Side-chain substitutions in a minibinder against a fungal PWI domain

The target is a PWI domain mRNA processing protein from the Leotiomyceta fungi, and the sequence used may be only one domain of it.

Target sequence: MATSVDARLLKQTRFPPEFSQKVDMKKVNVEVMKKWIAGKISEILGSEDDVVIELCFNLLEGARFPDIKVLQIQLTGFLDKDTAKFCKELWTLCLSAQSNPQGVPKELLEAKKLELIQEKIDAEKAAEEARKRKEQERIRDRNIDGEAVISTDVRLETRGLLQQDVVIHPTGAIIEVLHQGGR

Starting binder, 69 residues: DEDEEYYFMKRLARYILRKLKKNGGISKKKARRYKRLVKIFLERVKNSKGNNKELIKLLKELLKALAKQ

Modelled complex:
Amino acid sequence: MATSVDARLLKQTRFPPEFSQKVDMKKVNVEVMKKWIAGKISEILGSEDDVVIELCFNLLEGARFPDIKVLQIQLTGFLDKDTAKFCKELWTLCLSAQSNPQGVPKELLEAKKLELIQEKIDAEKAAEEARKRKEQERIRDRNIDGEAVISTDVRLETRGLLQQDVVIHPTGAIIEVLHQGGR
Amino acid sequence: DEDEEYYFMKRLARYILRKLKKNGGISKKKARRYKRLVKIFLERVKNSKGNNKELIKLLKELLKALAKQ
């Protein structure tokens, strides 16, 4: 429900031509858009203001086909000089999102791809660190047993399933097998 | 939908009122910003056809509380 001031401002304001294009919010991944909105408004305001953020969510989600021109007018009192740029970016992302089958703007897909790649790298590092820690524990346990038990480091160019104590350092690939293998 | 909009106004107004009671309130900048919001909500509700006396009372209470900030 617009005020009389809103109606006057709509007539007096020039908007980018893309604001006349419709966005079907059912085709837009709202979770992705809300994350972007919260970050961008916090950047503009210099602090997180969850009241202004919630206002923006309500204005965007209030209709299946939101009117970005009205949204811009209604946000101007809160984002001031940054409102027009924010709304142009927001609408560009929404238009992009509805063209994508997943509802994610292509502009944000690269950031999402980088995030997923980094998560994969971190998971691989964690797995590598866990494997290293497990191997160190195995070596430590063997050293404790070695003080109580005479063991022979047969350089197992051999090939047993049990290794077979060997071969972190040398020929092993042979190893075979080893597993497998060594030292 | 007017009912959903009034429900949102009520929820947000109660949330702001709760923030004012916590930790001694909010910054002057936020108080000015939220006063502007409440005045906009009051204009919308007063121009509506519905019986919104409770919401108008809540918004006036909030506006008074924000003026003390």
């Amino acid at each position: 429900m617009a005020t009389s001031v809103d109606a006057r401002l709509l007539k007096q304001t020039r908007f980018p031509p893309e604001f006349s294009q419709k966005v079907d919010m059912k085709k837009v991944n709202v979770e992705v858009m809300k994350k972007w909105i919260a970050g961008k408004i916090s950047e503009i305001l210099g602090s997180e203001d969850d009241v202004v953020i919630e206002l923006c969510f309500n204005l965007l989600e209030g209709a299946r086909f939101p009117d970005i021109k009205v949204l811009q007018i209604q946000l101007t009192g809160f984002l001031d000089k940054d409102t027009a740029k924010f709304c142009k970016e927001l609408w560009t992302l929404c238009l992009s999102a509805q063209s994508n089958p997943q509802g994610v703007p292509k502009e944000l897909l690269e950031a999402k791809k980088l995030e997923l790649i980094q998560e994969k790298i971190d998971a691989e590092k964690a797995a590598e660190e866990a494997r290293k820690r497990k191997e160190q524990e195995r070596i430590r346990d063997r050293n404790i047993d070695g003080e109580a038990v005479i063991s022979t480091d047969v350089r197992l160019e051999t090939r047993g399933l049990l290794q077979q104590d060997v071969v972190i350092h040398p020929t092993g690939a042979i190893i075979e097998v080893l597993h497998q293998g060594g030292r | 939908d007017e009912d959903e909009e009034y429900y949102f106004m009520k929820r947000l107004a109660r949330y702001i009122l709760r923030k004012l009671k916590k930790n001694g309130g909010i910054s002057k900048k936020k108080a000015r910003r939220y006063k502007r919001l409440v005045k906009i909500f009051l204009e919308r509700v007063k121009n509506s056809k519905g019986n919104n006396k409770e919401l108008i009372k809540l918004l006036k209470e909030l506006l008074k509380a924000l003026a003390k900030q």

The target's site pairs a hydrophobic patch (Leu45, Val51, Val52, Leu55, Phe78) with an acidic rim (Asp49, Asp50, Glu54). The binder lays its first two helices across it.

All structures here are computed models, and all binding outcomes are predictions rather than measurements. Each trial is compared with the parent sequence, the best design up to that point.

1. In binder helix 2, Leu37 rests on the target's Leu55 and Phe78, and Ile40 on the same Phe78. What is the likely effect of Leu37Phe with Ile40Met? Result: likely a loss in binding, so the parent sequence stays. Phe37 keeps the same partners and Met40 meets target Gln74, but the binder shifts and its Arg11 loses a salt bridge to target Glu54. The larger ring may crowd the patch.

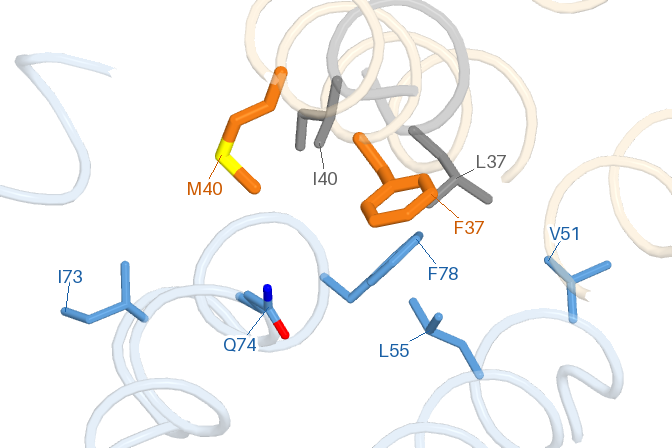
Leu37Phe and Ile40Met near target Leu55, Gln74 and Phe78, with old side chains gray, new ones orange and target residues blue. Each close-up shows one of several predicted models, with close polar atoms joined by dashes; the discussion ignores those that don't recur across predictions.

2. Binder Lys30, in helix 2, lies against target Asp49, and Ile40 against target Phe78. Does binding get worse or better with Lys30Arg and Ile40Met? Result: better, most likely, and both are carried forward. Arg30 adds hydrogen bonds to the target's Ser47 and Glu48 backbone, while Met40 spans its Leu55 and Phe78. Binder Arg44 loses a hydrogen bond to the target's Met1 backbone. Either the added polar contacts or fuller coverage of the patch could explain the gain.

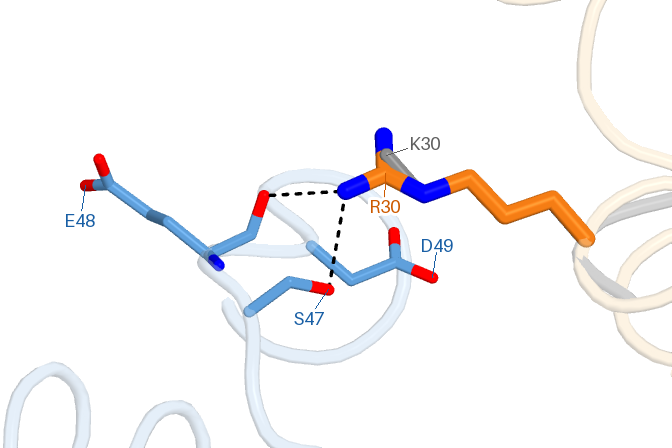
Lys30Arg beside target Ser47, Glu48 and Asp49.

3. Binder Glu5, in helix 1, grazes target Asn58. In helix 2, Arg36 hydrogen-bonds to the target's Gly77 backbone and Asn47 just reaches its Thr3. Do Glu5Gln, Arg36His and Asn47Glu damage binding? Result: they do not; predicted binding improves, and all three join the parent sequence. Gln5 meets target Met1, and His36 lies on target Gly77 and Phe78. Glu47 rests on target Thr3 and hydrogen-bonds to the side chain and backbone of neighboring Ser4. Securing the target's N-terminus may help, though no substitution is tested alone.

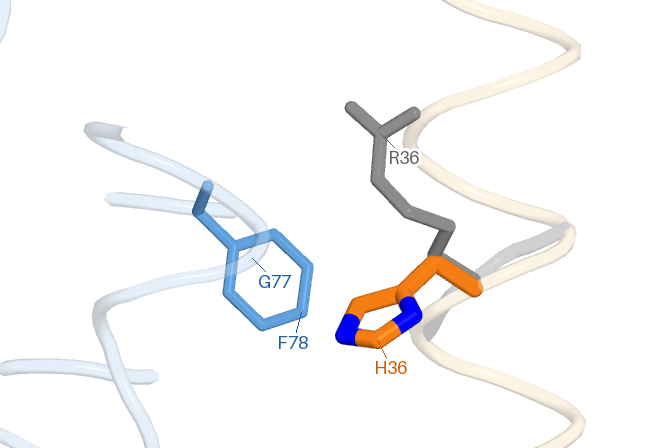
Arg36His beside target Gly77 and Phe78.

4. Binder Leu12, in helix 1, sits on target Val51, and Arg30 engages the target loop from Ser47 to Asp49. Do Leu12Ile and Arg30Lys reduce the binder's hold? Result: no, the predicted hold is about the same, and the parent sequence stays. Both new residues make only faint contact, and binder Lys19 loses its salt bridge to target Asp50. Arg30's hydrogen bonds therefore seem dispensable.

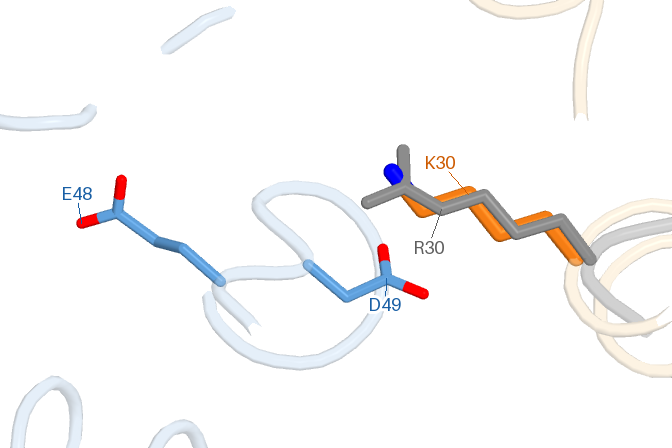
Arg30Lys near target Glu48 and Asp49, with the old binder overlaid on the new pose.

5. Binder Arg33, in helix 2, lies across the target's Leu45, Val52 and Phe78 and forms a salt bridge with its Asp49, while Leu12 touches its Val51. Which binds more strongly, the parent sequence or Leu12Ile with Arg33Ala? Result: the parent sequence, by a wide predicted margin. Ile12 keeps its contact, but Ala33 reaches only target Phe78 and the binder shifts. Since Leu12Ile is tolerated in trial 4, losing arginine's length and charge is the likelier cause.

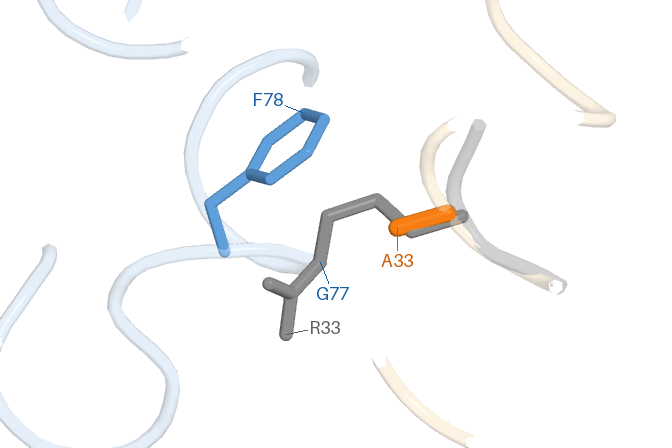
Arg33Ala near target Gly77 and Phe78, with the old binder overlaid on the new pose.

6. Binder Arg44, in helix 2, touches target Met1 and hydrogen-bonds to target Gln74, while Leu12 covers target Val51. What is the likely effect of Leu12Trp with Arg44His? Result: likely a large loss in binding, and neither is kept. The model cannot place the binder reliably, so contacts offer no explanation. Tryptophan may be too bulky, or histidine too short.

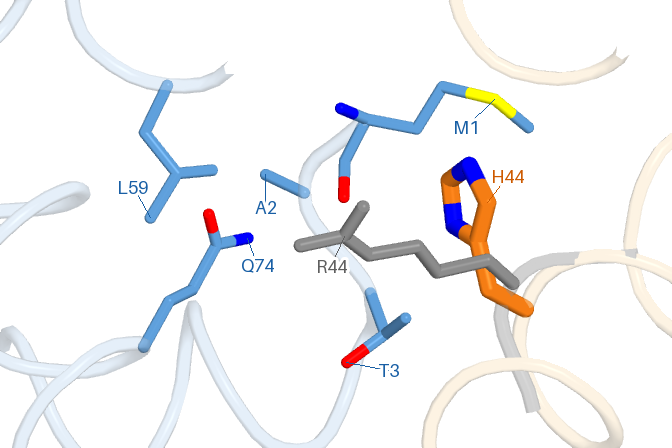
Arg44His overlaid on the parent pose, near target Met1, Thr3 and Gln74.

7. Binder Leu12 and Leu37 together cover the target's Val51, Leu55 and Phe78. Does binding get worse or better with Leu12Tyr and Leu37Val? Result: much worse, most likely, so both leucines stay. No dependable complex emerges. Tyrosine might overfill one part of the patch while valine leaves a gap in another.

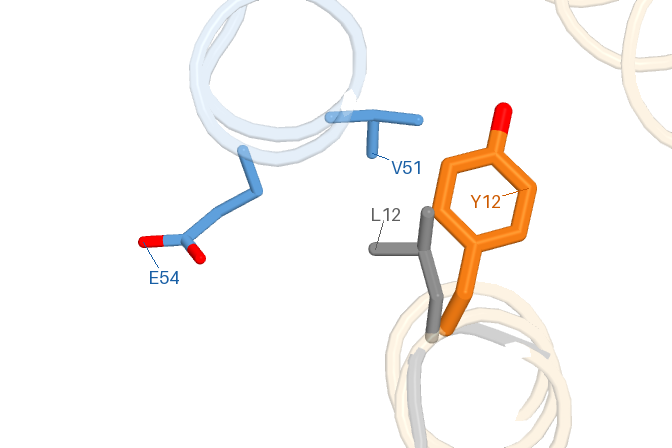
Leu12Tyr overlaid on the parent pose, near target Val51 and Glu54.

8. Binder Tyr34, in helix 2, hydrogen-bonds to target Asp49 and leans on target Val51, while Arg44 engages the target's Met1 and Gln74. Do Tyr34Arg and Arg44Lys damage binding? Result: they do; predicted binding suffers greatly, and both are dropped. The binder's placement is too uncertain to read contacts from. Positive charge may be a poor replacement for tyrosine's ring and hydroxyl, or lysine may miss Arg44's partners.

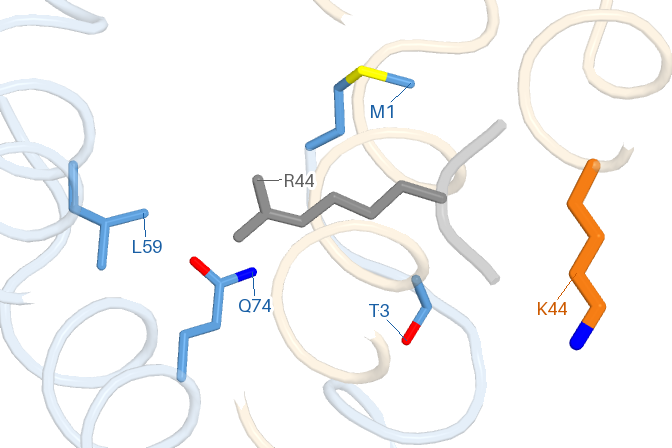
Arg44Lys overlaid on the parent pose, near target Met1 and Gln74.

9. The binder's terminal Asp1 brushes target Gly62, Lys19 in helix 1 pairs with target Asp50, and Arg33 spans the patch and target Asp49. Do Asp1Glu, Lys19Arg and Arg33Gln reduce the hold? Result: yes, the predicted hold is greatly reduced, and none is kept. Glu1 has no lasting contact, and Arg19 switches to target Asp49. Gln33 hydrogen-bonds to the target backbone at Gly77 and Phe78 but gives up its Leu45, Val52 and Asp49 contacts. As in trial 5, removing Arg33 is a plausible cause.

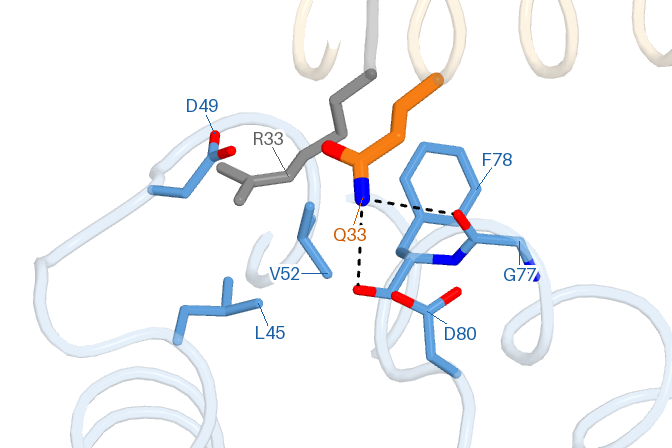
Arg33Gln among target Leu45, Asp49, Val52, Gly77 and Phe78.

10. Binder Leu12 contacts target Val51, and Glu47 holds the target's Thr3 and Ser4. Which binds more strongly, the parent sequence or Leu12Phe with Glu47Gln? Result: the parent sequence is predicted to be far stronger. Phe12 additionally reaches target Glu54 and Leu55, but Gln47 loses the bonds to target Ser4, and binder Arg33 leaves target Val52 and Phe78. The ring's extra contacts may come at the expense of better ones, or the Ser4 bonds may matter.

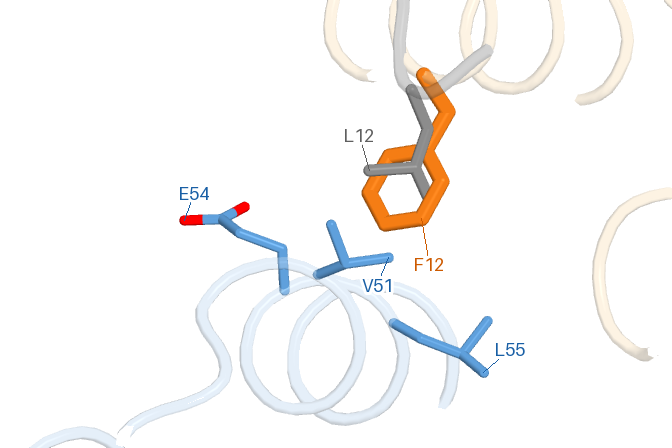
Leu12Phe beside target Val51, Glu54 and Leu55.

11. Binder Arg11, in helix 1, and Arg33 form salt bridges with the target's Glu54 and Asp49, respectively. What is the likely effect of Arg11Met with Arg33Glu? Result: likely a severe loss in binding, so the arginines stay. The model finds no trustworthy arrangement. Neither replacement can pair with an acid, and the rim probably repels Glu33.

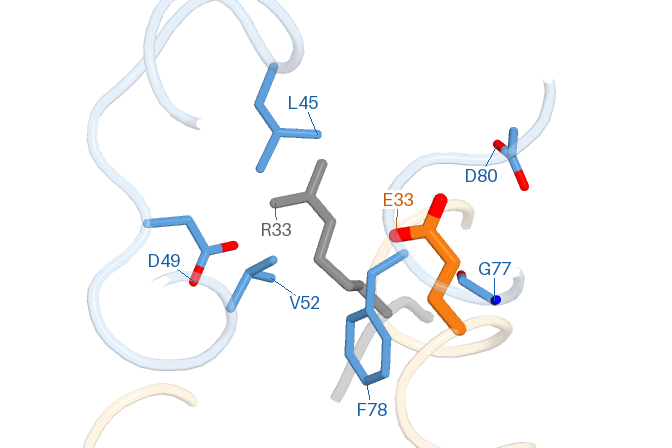
Arg33Glu among target Leu45, Asp49, Val52, Phe78 and Asp80.

12. Binder Tyr15, in helix 1, hydrogen-bonds to target Asp50 and covers target Val51. In helix 2, Arg30 holds the target's acidic loop and Phe41 touches its Leu55. Does binding get worse or better with Tyr15Ile, Arg30Asn and Phe41Leu? Result: far worse, most likely, and the parent sequence stays. Ile15 merely rests on target Asp50, Asn30 skims target Asp49, and Leu41 makes no consistent contact. The binder shifts, and its Arg33 trades target Asp49 for Asp80. The smaller side chains may be unable to keep the helices seated.

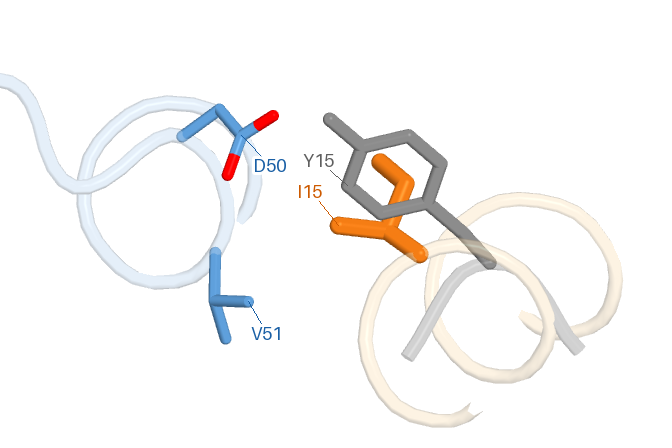
Tyr15Ile beside target Asp50 and Val51.

13. Binder Tyr6, in helix 1, grazes target Met1, and Arg30 hydrogen-bonds to the target's Ser47 and Glu48 backbone. Do Tyr6Leu and Arg30Lys damage binding? Result: they do not; predicted binding is about level, and the parent sequence is retained. Leu6 finds no stable partner, and Lys30 only brushes target Glu48 and Asp49. Lysine again seems adequate, hinting that Met40 matters more in trial 2.

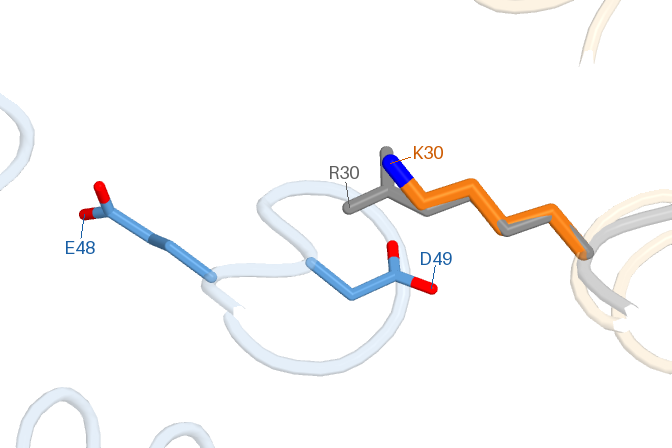
Arg30Lys beside target Glu48 and Asp49, with the old binder superimposed on the new pose.

14. Binder Lys19 pairs with target Asp50, and Met40 covers the target's Leu55 and Phe78. Do Lys19Tyr and Met40Val reduce the hold? Result: yes, the predicted hold is reduced, and neither is kept. Both positions lose regular contact, and binder Phe41 and Arg44 release target Leu55 and Gln74, respectively. Tyrosine's lack of charge and valine's short reach could each contribute.

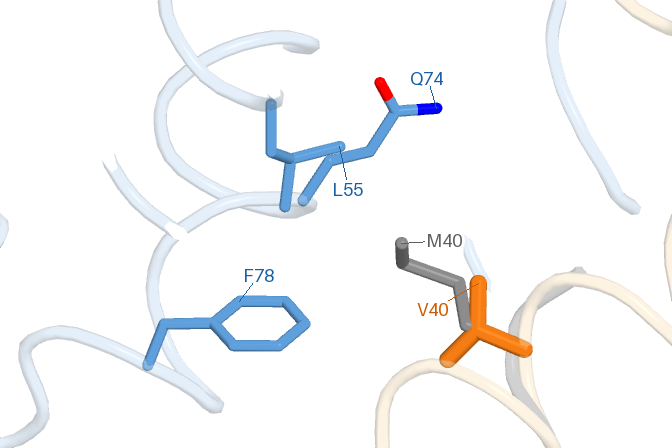
Met40Val near target Leu55, Gln74 and Phe78.

15. In binder helix 1, Gln5 touches target Met1, Phe8 lies across target Glu54, Leu55 and Asn58, and Ile16 meets target Val51. Which binds more strongly, the parent sequence or Gln5His with Phe8Leu and Ile16Gln? Result: the parent sequence is expected to bind far more strongly. The variant has no reliable placement, leaving the cause open, though a smaller residue at 8 and a polar one at 16 may weaken hydrophobic packing.

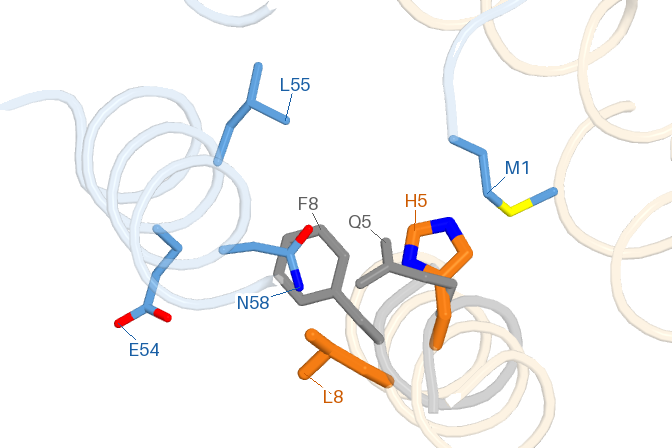
Phe8Leu and Gln5His overlaid on the parent pose, near target Met1, Glu54, Leu55 and Asn58.

The best design overall comes from trial 3. It carries Glu5Gln, Lys30Arg, Arg36His, Ile40Met and Asn47Glu, has a confidently modeled interface, and is predicted to bind better than the start.

Final sequence: DEDEQYYFMKRLARYILRKLKKNGGISKKRARRYKHLVKMFLERVKESKGNNKELIKLLKELLKALAKQ

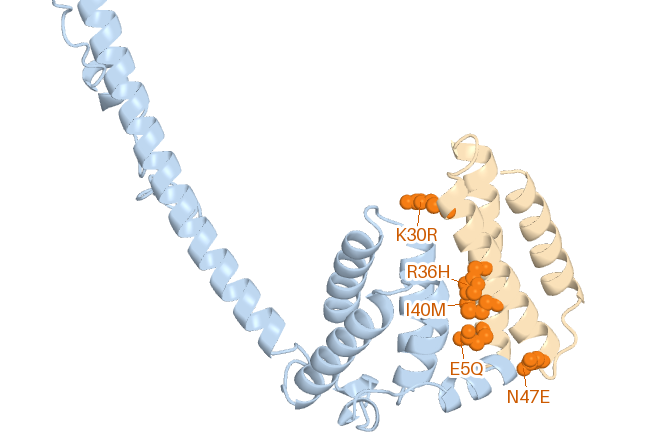
The final complex, with the target pale blue, the binder pale orange and side chains that differ from the start as orange spheres.

The predictions favor a binder that fits the hydrophobic patch closely and meets the acidic rim with positive charges and hydrogen bonds. Because the substitutions come in groups, each position's role is an inference. The best supported is arginine at binder position 33, which serves both patch and rim.

On the binder, the favored hydrophobic face has Phe8, leucine or isoleucine at 12, Ile16, Leu37, a long, flexible Met40 and Phe41. Around it, Arg11, Lys19, Tyr15 and Tyr34 engage the target's acids, and either arginine or lysine suits position 30. Gln5, Arg44 and Glu47 reach the target's N-terminus, while His36 covers the edge of the patch.

The predictions argue against aromatic residues at binder position 12, shortening Arg33 or reversing its charge, resizing Leu37, replacing Arg44, and trading away the aromatic side chains that line the site.